Antibody variants against the molybdopterin synthase sulfur carrier subunit

The target is the bacterial molybdopterin synthase sulfur carrier subunit: MGPAPTITIHVPGPLRTYCAGAAQLSISAHTVRAALEDLEWSQSALYRNVCDETGTLRRHLNVFVNADNVRDLDGIDTTLTPGDVLTILPAVSGG

The starting binder is an antibody Fv: VH: QVQLVQSGAEVKKPGASVKVSCKASGYTFTDRIIHWVRQAPGQGLEWMGYIRPSSGTTKYNEKFRGKATMTSDTSASTAYMELSSLRSDDTAVYYCARDGRRGNFLGYWGQGTTVTVSS VL: DIVMTQSPSTLSASVGDRVTITCKASQDILKMLAWYQQKPGKAPKLLISDASKLQSGVPSRFSGSGSGTEFTLTISSLQPDDFATYFCQQDFTGPLTFGQGTKLEIK

Folding the sequences together gives this model.
Amino acid sequence: MGPAPTITIHVPGPLRTYCAGAAQLSISAHTVRAALEDLEWSQSALYRNVCDETGTLRRHLNVFVNADNVRDLDGIDTTLTPGDVLTILPAVSGG
Amino acid sequence: QVQLVQSGAEVKKPGASVKVSCKASGYTFTDRIIHWVRQAPGQGLEWMGYIRPSSGTTKYNEKFRGKATMTSDTSASTAYMELSSLRSDDTAVYYCARDGRRGNFLGYWGQGTTVTVSS
Amino acid sequence: DIVMTQSPSTLSASVGDRVTITCKASQDILKMLAWYQQKPGKAPKLLISDASKLQSGVPSRFSGSGSGTEFTLTISSLQPDDFATYFCQQDFTGPLTFGQGTKLEIK
């Protein structure tokens, strides 16, 4: 397998306390799942607030790869390419 | 129940290498990270790194980069840690450990493998 | 790396005593702290996660508190089985780091 692409994760303001105030994180990962797994190690507090105990993305959050919600793609198995931006955002729907 | 069973004690000469095994049971091996922790005689605990068996991805404490190599065999539900170019200050008990939940709090520990490096 | 500093390094106490062990982190780690107990020749045992969450099978005389940079482990009434070495560990960011340990000895 080739080297994992370097991508940027944009962290929303309410979650920045969980990664020492960082607004952006740089990691290398082939998929959204792999990116989240890296956070489990590198930014464990952030990870716990993005994923539940089963490793599933919390229902009140959305993750985008560039402009696309991963829920409209392959979910956390969505493939990443170099320079992709993962954006974590609160879900805007009610509830 | 979750169990981590490690290979037996090793006595090695300086310059040799050793490969410690950690066989997991009681859960799906690829679901959890395996950490390695060292404890030199009379000393505290020192995190060495981990392997994620599902992908083979490793993370190392920089102190052990080049010294330790972590691998796994998913068909055998076994993690391995190889120490190379052994020196007398590599003498320690080496533990494998798994989290109790997602996160890196180590809820399940192997019994430890004593590696003694002496001339 | 986050440095975890425990105090005291050694504590002498008697059965029935209330003891407190302190752990300081070199930066804010929220509540991302665990406590372990280790007896000679044995692997460490996780007692408390997330600063205060008591693990299954751990006696209720053990408790943890704190957030940010300062954390305590308290044993409300020491039992003979509690004489051991105690370690704190942070899981806020990698690499994982442990305190140097506190040896709790019988007086």
């Amino acid at each position: 397998m080739g080297p994992a692409p370097t991508i940027t994760i944009h962290v929303p303001g309410p979650l920045r306390t969980y990664c020492a105030g960082a607004a952006q994180l740089s990691i290398s990962a082939h998929t959204v799942r792999a990116a989240l797994e890296d956070l489990e190690w590198s930014q464990s507090a952030l990870y716990r607030n993005v994923c539940d105990e089963t490793g599933t993305l919390r229902r009140h959050l959305n993750v985008f790869v560039n402009a696309d919600n991963v829920r409209d793609l392959d979910g956390i198995d969505t493939t990443l390419t170099p320079g992709d931006v993962l954006t974590i955002l609160p879900a805007v729907s009610g509830g | 129940q979750v169990q981590l069973v490690q290979s037996g004690a090793e006595v090695k000469k300086p310059g040799a290498s050793v490969k410690v095994s950690c066989k997991a049971s009681g859960y799906t091996f690829t679901d959890r990270i395996i950490h390695w922790v060292r404890q030199a005689p009379g000393q505290g605990l020192e995190w060495m790194g981990y392997i994620r068996p599902s992908s083979g991805t490793t993370k190392y404490n920089e102190k052990f980069r080049g010294k330790a190599t972590m691998t796994s065999d998913t068909s055998a539900s076994t993690a391995y840690m190889e120490l190379s170019s052994l020196r007398s200050d590599d003498t320690a008990v080496y533990y494998c450990a798994r989290d109790g939940r997602r996160g890196n709090f180590l809820g399940y520990w192997g019994q430890g493998t004593t590696v003694t490096v002496s001339s | 790396d986050i440095v975890m500093t425990q105090s005291p390094s050694t504590l002498s106490a008697s059965v029935g005593d209330r003891v407190t062990i302190t752990c300081k982190a070199s930066q804010d780690i929220l509540k991302m702290l665990a406590w372990y107990q280790q007896k000679p020749g044995k692997a460490p045992k996780l007692l408390i996660s997330d600063a205060s969450k008591l693990q299954s099978g751990v006696p209720s005389r053990f408790s943890g508190s704190g957030s940010g940079t300062e954390f305590t482990l308290t044993i409300s009434s020491l039992q003979p089985d509690d004489f051991a070495t105690y370690f704190c560990q942070q899981d806020f960011t990698g690499p994982l780091t442990f305190g140097q340990g506190t040896k709790l000895e019988i007086k």

Binder residues carry H: for the heavy chain or L: for the light chain, and target residues have no prefix. Numbering runs sequentially along each chain shown. Every structure here is modelled, and every outcome is a prediction drawn from the modelled interface rather than a measurement.

The site is largely helical. In the starting design, the heavy chain surrounds the target's Trp41 and sets positive side chains against Glu37, Asp38 and Glu40. The light chain covers Tyr18, Ser44 and Ala45 and brings negative charge to Arg48. Each candidate makes one replacement in the current lead, the best design so far, and is compared with it.

What happens on changing H:tyrosine 50 to leucine, in CDR-H2?

Prediction: The candidate comes out far ahead and becomes the current lead. Both side chains rest against Trp41, so the contacts alone do not explain the gain. The smaller, branched leucine may fit against the indole ring more comfortably than a rigid aromatic ring does.

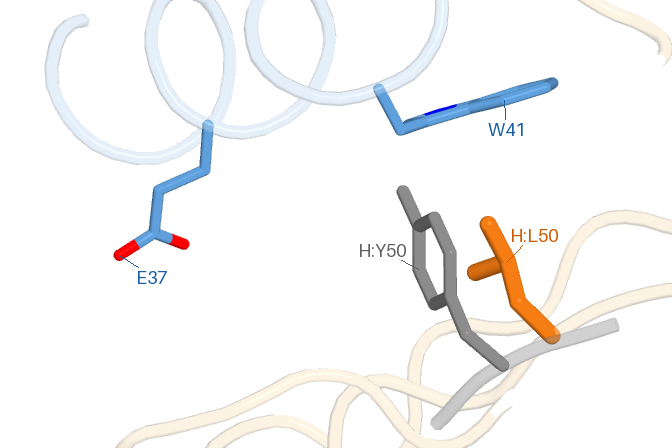
H:tyrosine 50 to leucine beside Glu37 and Trp41, with the old side chain gray, the new one orange and target residues blue. Here and below, any dashes link polar atoms that lie close in one sampled model; the text follows the consensus of the predictions, so the two can differ.

How does the design respond to changing H:arginine 52 to glutamate, in the same loop?

Prediction: It falls far behind. The arginine forms salt bridges with Glu37 and Glu40, lies against Glu37 and hydrogen-bonds to its backbone. The variant cannot be placed reliably on the target, so its contacts are unknown, but a negative charge facing two glutamates would probably be repelled.

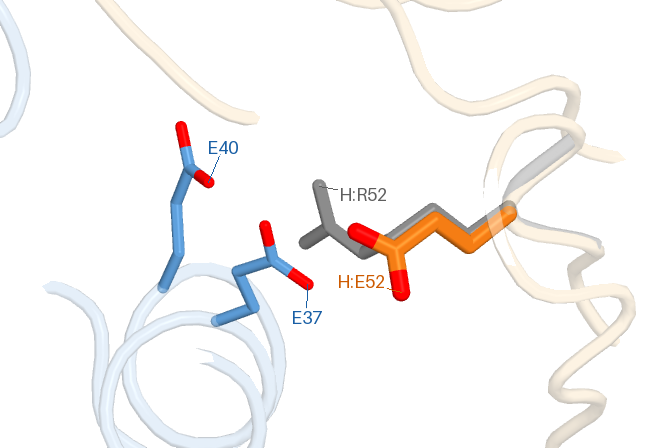
H:arginine 52 to glutamate, laid onto the earlier design's pose, with Glu37 and Glu40.

What follows from changing L:aspartate 91 to histidine, in CDR-L3?

Prediction: The two designs come out about level, and aspartate stays. Its hydrogen bond to Ser44 gives way to glancing histidine contacts with Ser44 and Arg48, while H:Arg102 gains a backbone hydrogen bond to Arg48. Either the lost bond matters little or the new one offsets it.

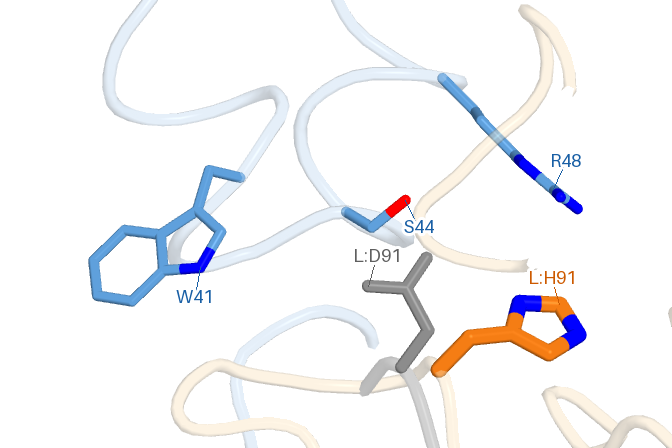
L:aspartate 91 to histidine, shown with Trp41, Ser44 and Arg48.

Where does changing L:threonine 93 to glutamine, also in CDR-L3, leave the design?

Prediction: It comes out ahead, and the replacement is carried forward. Threonine hydrogen-bonds to the backbone of Ser42, whereas glutamine both hydrogen-bonds to Gln43 and lies against it. The longer side chain plausibly adds contact surface while still finding a polar partner.

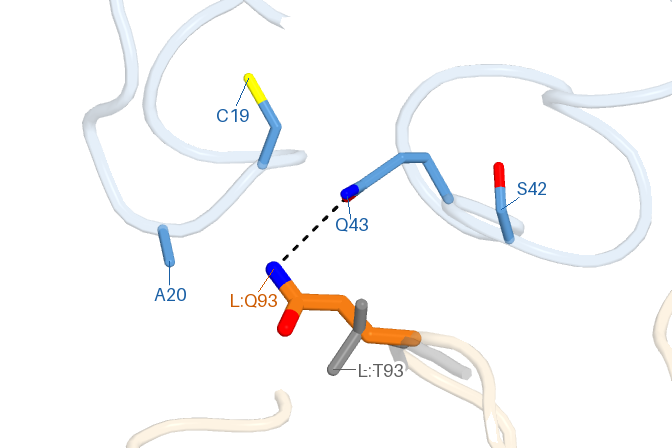
L:threonine 93 to glutamine, shown with Cys19, Ala20, Ser42 and Gln43.

What is the effect of changing L:aspartate 50 to serine, in CDR-L2?

Prediction: This candidate lands behind the current lead. Aspartate makes a salt bridge with Arg48, which the short, neutral serine only grazes. Losing the countercharge for that arginine is the likely cost.

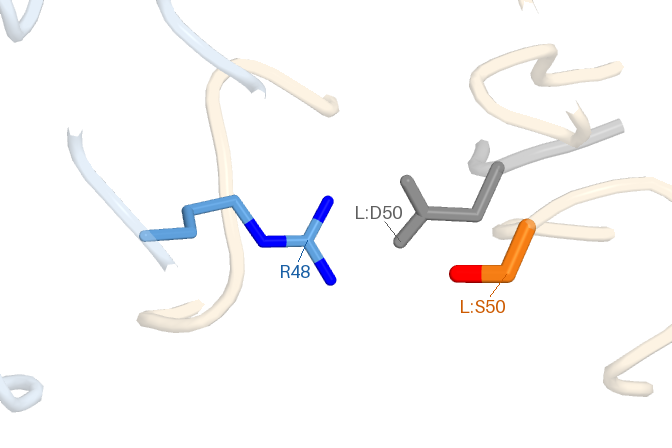
L:aspartate 50 to serine, beside Arg48.

How does a change of L:proline 95 to valine, in CDR-L3, fare?

Prediction: It comes out far behind. Proline only brushes Trp41 and valine makes no lasting contact, but the heavy chain's contacts shift. H:Trp47 leaves Trp41, and H:Arg52 loses its Glu40 salt bridge and its bond to the Glu37 backbone. New contacts with Trp41 from H:Ile33, H:Arg52 and H:Asn104 evidently do not compensate. Proline restricts the backbone, so it may hold the loop in a shape on which its neighbours depend.

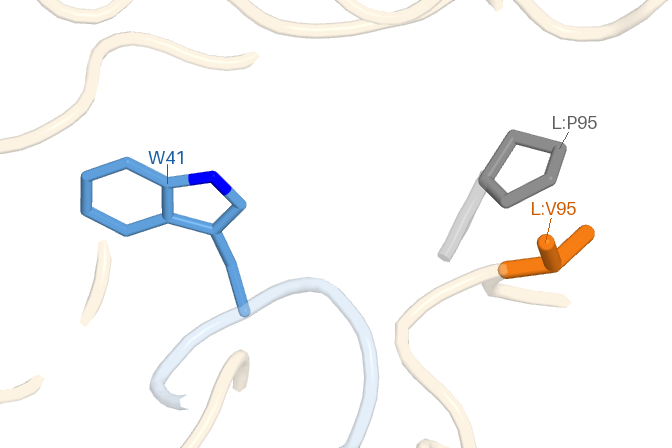
L:proline 95 to valine, shown with Trp41.

What comes of changing L:phenylalanine 92 to methionine, in the same loop?

Prediction: The result is about even, so phenylalanine remains. Methionine keeps the contacts with Tyr18 and Ala45 and the backbone-to-backbone hydrogen bond with Ser44, but gives up Cys19 and Ala20. Those two contacts appear dispensable.

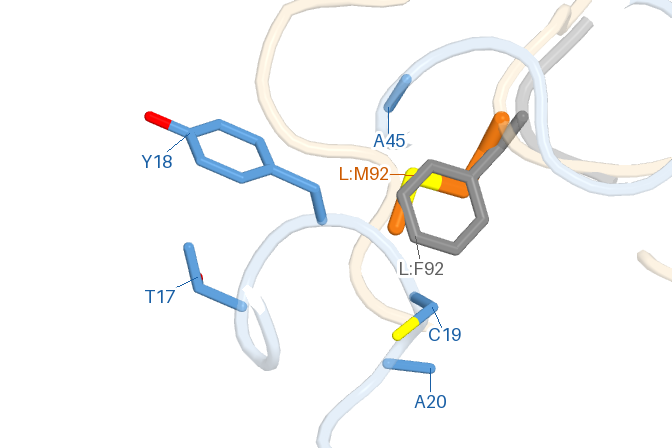
L:phenylalanine 92 to methionine, with Thr17, Tyr18, Cys19, Ala20 and Ala45.

How does changing H:arginine 52 to tyrosine compare with the current lead?

Prediction: The candidate comes out behind. Tyrosine preserves the packing and backbone hydrogen bond at Glu37 and hydrogen-bonds to Glu40, but forms neither salt bridge. Elsewhere, H:Arg102 pairs with Glu40, L:Asp91 pairs with Arg48, and H:Asn104 bonds to Ser44. That the design trails despite these additions suggests that positive charge matters at this particular position.

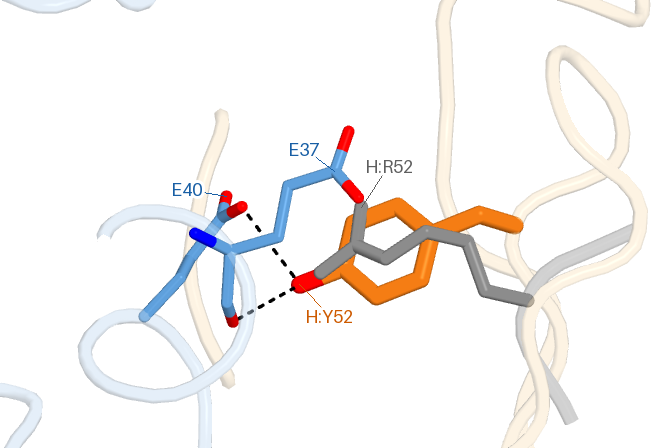
H:arginine 52 to tyrosine, beside Glu37 and Glu40.

What happens with H:isoleucine 33 to leucine, in CDR-H1?

Prediction: Neither design pulls ahead, and isoleucine is retained. It has only a faint contact with Trp41, and leucine has no consistent contact at all. Exchanging similar side chains at the fringe of the interface seems to matter little.

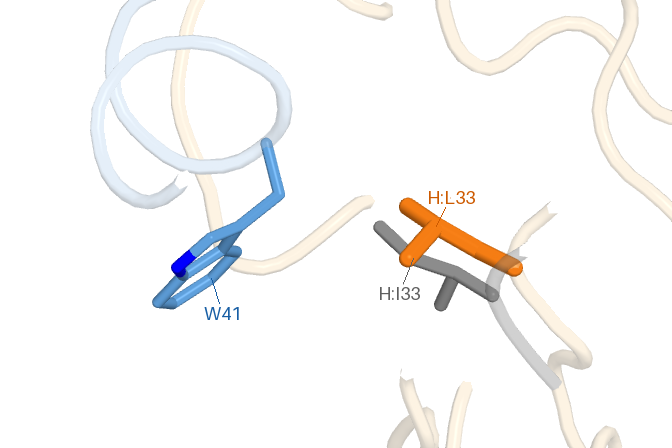
H:isoleucine 33 to leucine, shown with Trp41.

Where does the candidate with L:proline 95 to glutamate stand?

Prediction: It ends up behind. Glutamate finds no stable partner in place of proline's light touch on Trp41. H:Trp47 again loses Trp41, L:Met32 loses Ser44, and L:Gln93 loses its hydrogen bond to Gln43, although H:Ile33 gains contact with Glu40 and H:Arg102 with Tyr47 and the Glu53 backbone. Two chemically different replacements both disturb other residues, which supports a structural role for proline.

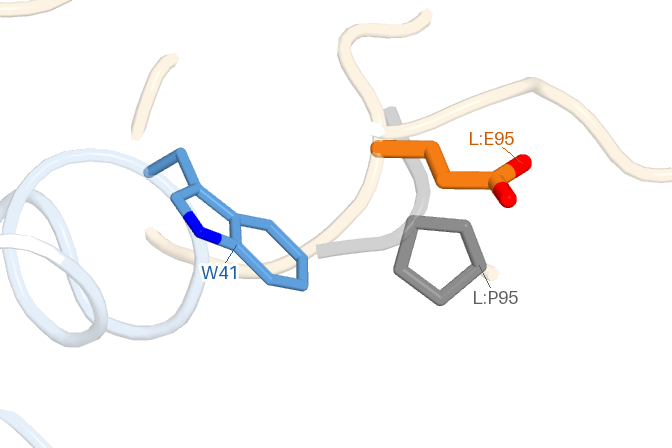
L:proline 95 to glutamate, shown with Trp41.

What does changing H:arginine 102 to proline, in CDR-H3, do?

Prediction: The design moves ahead and becomes the current lead. The arginine lies against Arg48 and Glu53 and hydrogen-bonds to the Arg48 backbone, but it also brings its positive charge close to Arg48 and Arg58. Proline simply rests against Arg48. Relief of repulsion probably outweighs the lost contacts, and a stiffer loop may also help.

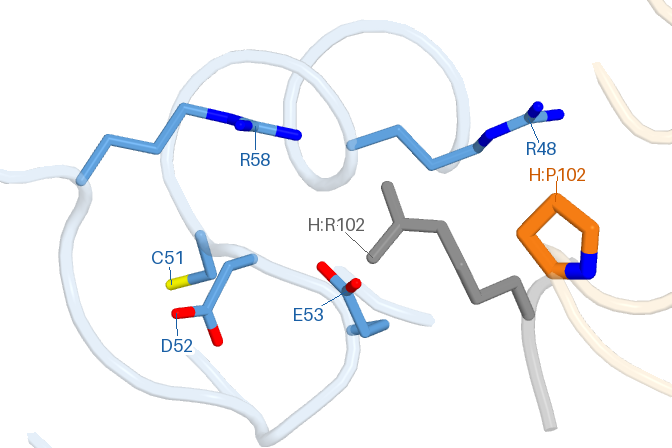
H:arginine 102 to proline, with Arg48, Cys51, Asp52, Glu53 and Arg58.

How does the design take a change of H:leucine 50 to phenylalanine?

Prediction: It drops behind, so leucine stays. Both residues press against Trp41, leaving no change of partner to account for the result. Since tyrosine and phenylalanine each trail leucine, the difficulty is more likely the size or shape of the ring than tyrosine's hydroxyl alone.

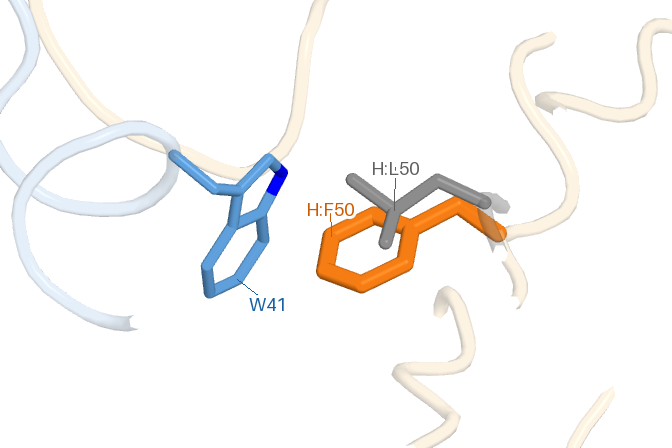
H:leucine 50 to phenylalanine, beside Trp41.

What results from changing L:glycine 94 to threonine, in CDR-L3?

Prediction: This replacement puts the design far behind. Glycine's backbone hydrogen-bonds to the backbones of Trp41 and Ser42, while threonine touches both residues without those bonds. The salt bridges from H:Arg52 to Glu37 and H:Lys59 to Asp38 also disappear, and Trp41 trades H:Trp47 for H:Ile33, H:Arg52 and H:Thr57. A branched side chain probably blocks the close approach of the backbones and shifts the wider interface.

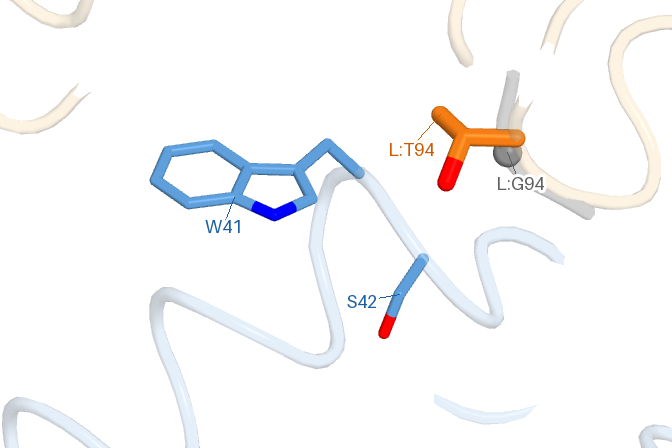
L:glycine 94 to threonine, beside Trp41 and Ser42.

How does H:arginine 52 to lysine turn out?

Prediction: Lysine comes out behind. It keeps the packing and salt bridge with Glu37 but loses the bond to that residue's backbone and the bridge to Glu40. Charge alone seems insufficient here, as arginine's broad guanidinium group can engage more partners at once.

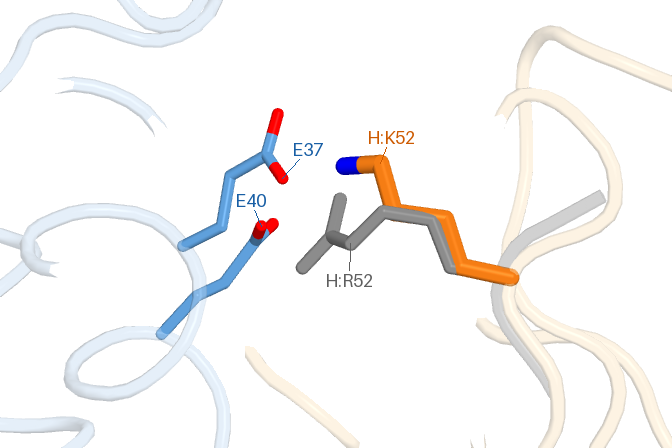
H:arginine 52 to lysine, beside Glu37 and Glu40.

What is the outcome of changing L:phenylalanine 92 to tyrosine?

Prediction: The candidate runs about level with the current lead and is not adopted. Tyrosine keeps the contacts with Tyr18, Ala20, Ser44 and Ala45, loses Cys19, and adds hydrogen bonds to the backbones of Thr17, Ala20 and Ala45. The extra bonds bring no clear predicted gain, perhaps because they merely replace bonds to water.

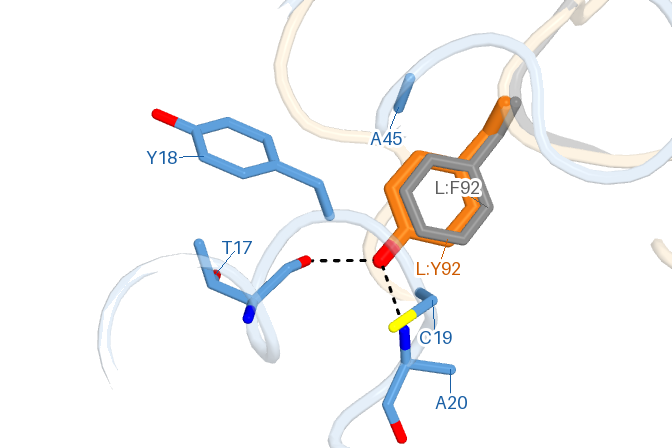
L:phenylalanine 92 to tyrosine, with Thr17, Tyr18, Cys19, Ala20 and Ala45.

The best design overall combines H:tyrosine 50 to leucine, L:threonine 93 to glutamine and H:arginine 102 to proline. It comes out far ahead of the start in the prediction, and its interface is modelled with confidence.

Its sequence is: VH: QVQLVQSGAEVKKPGASVKVSCKASGYTFTDRIIHWVRQAPGQGLEWMGLIRPSSGTTKYNEKFRGKATMTSDTSASTAYMELSSLRSDDTAVYYCARDGRPGNFLGYWGQGTTVTVSS VL: DIVMTQSPSTLSASVGDRVTITCKASQDILKMLAWYQQKPGKAPKLLISDASKLQSGVPSRFSGSGSGTEFTLTISSLQPDDFATYFCQQDFQGPLTFGQGTKLEIK

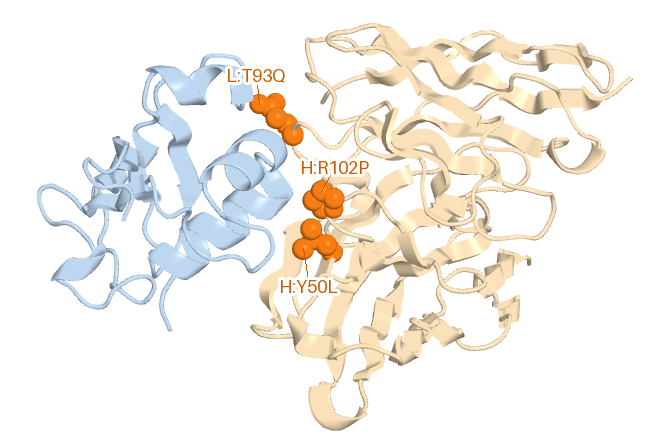
The whole final complex, with the target pale blue, the binder pale orange and the side chains that differ from the start as orange spheres.

Against this target, the predictions favor a binder built around Trp41, with H:Trp47, H:Lys59 and a leucine at H:50 lying against it. They also favor matched charges: H:Arg52 spanning Glu37 and Glu40, H:Lys59 at Asp38, and L:Asp50 at Arg48. At H:102, near the target's arginines, neutral proline is preferred to another arginine.

In CDR-L3, they favor a glutamine at L:93 that reaches Gln43, a glycine at L:94 that allows backbone pairing, and a proline at L:95 that appears to support the loop. There is more freedom at L:92, where phenylalanine, methionine and tyrosine all cover Tyr18 and Ala45, and the replacements tried at L:91 and H:33 make little difference. The predictions argue against tyrosine or phenylalanine at H:50, removing the charge at L:50, replacing L:Gly94 or L:Pro95, and giving up H:Arg52, especially for an acidic residue.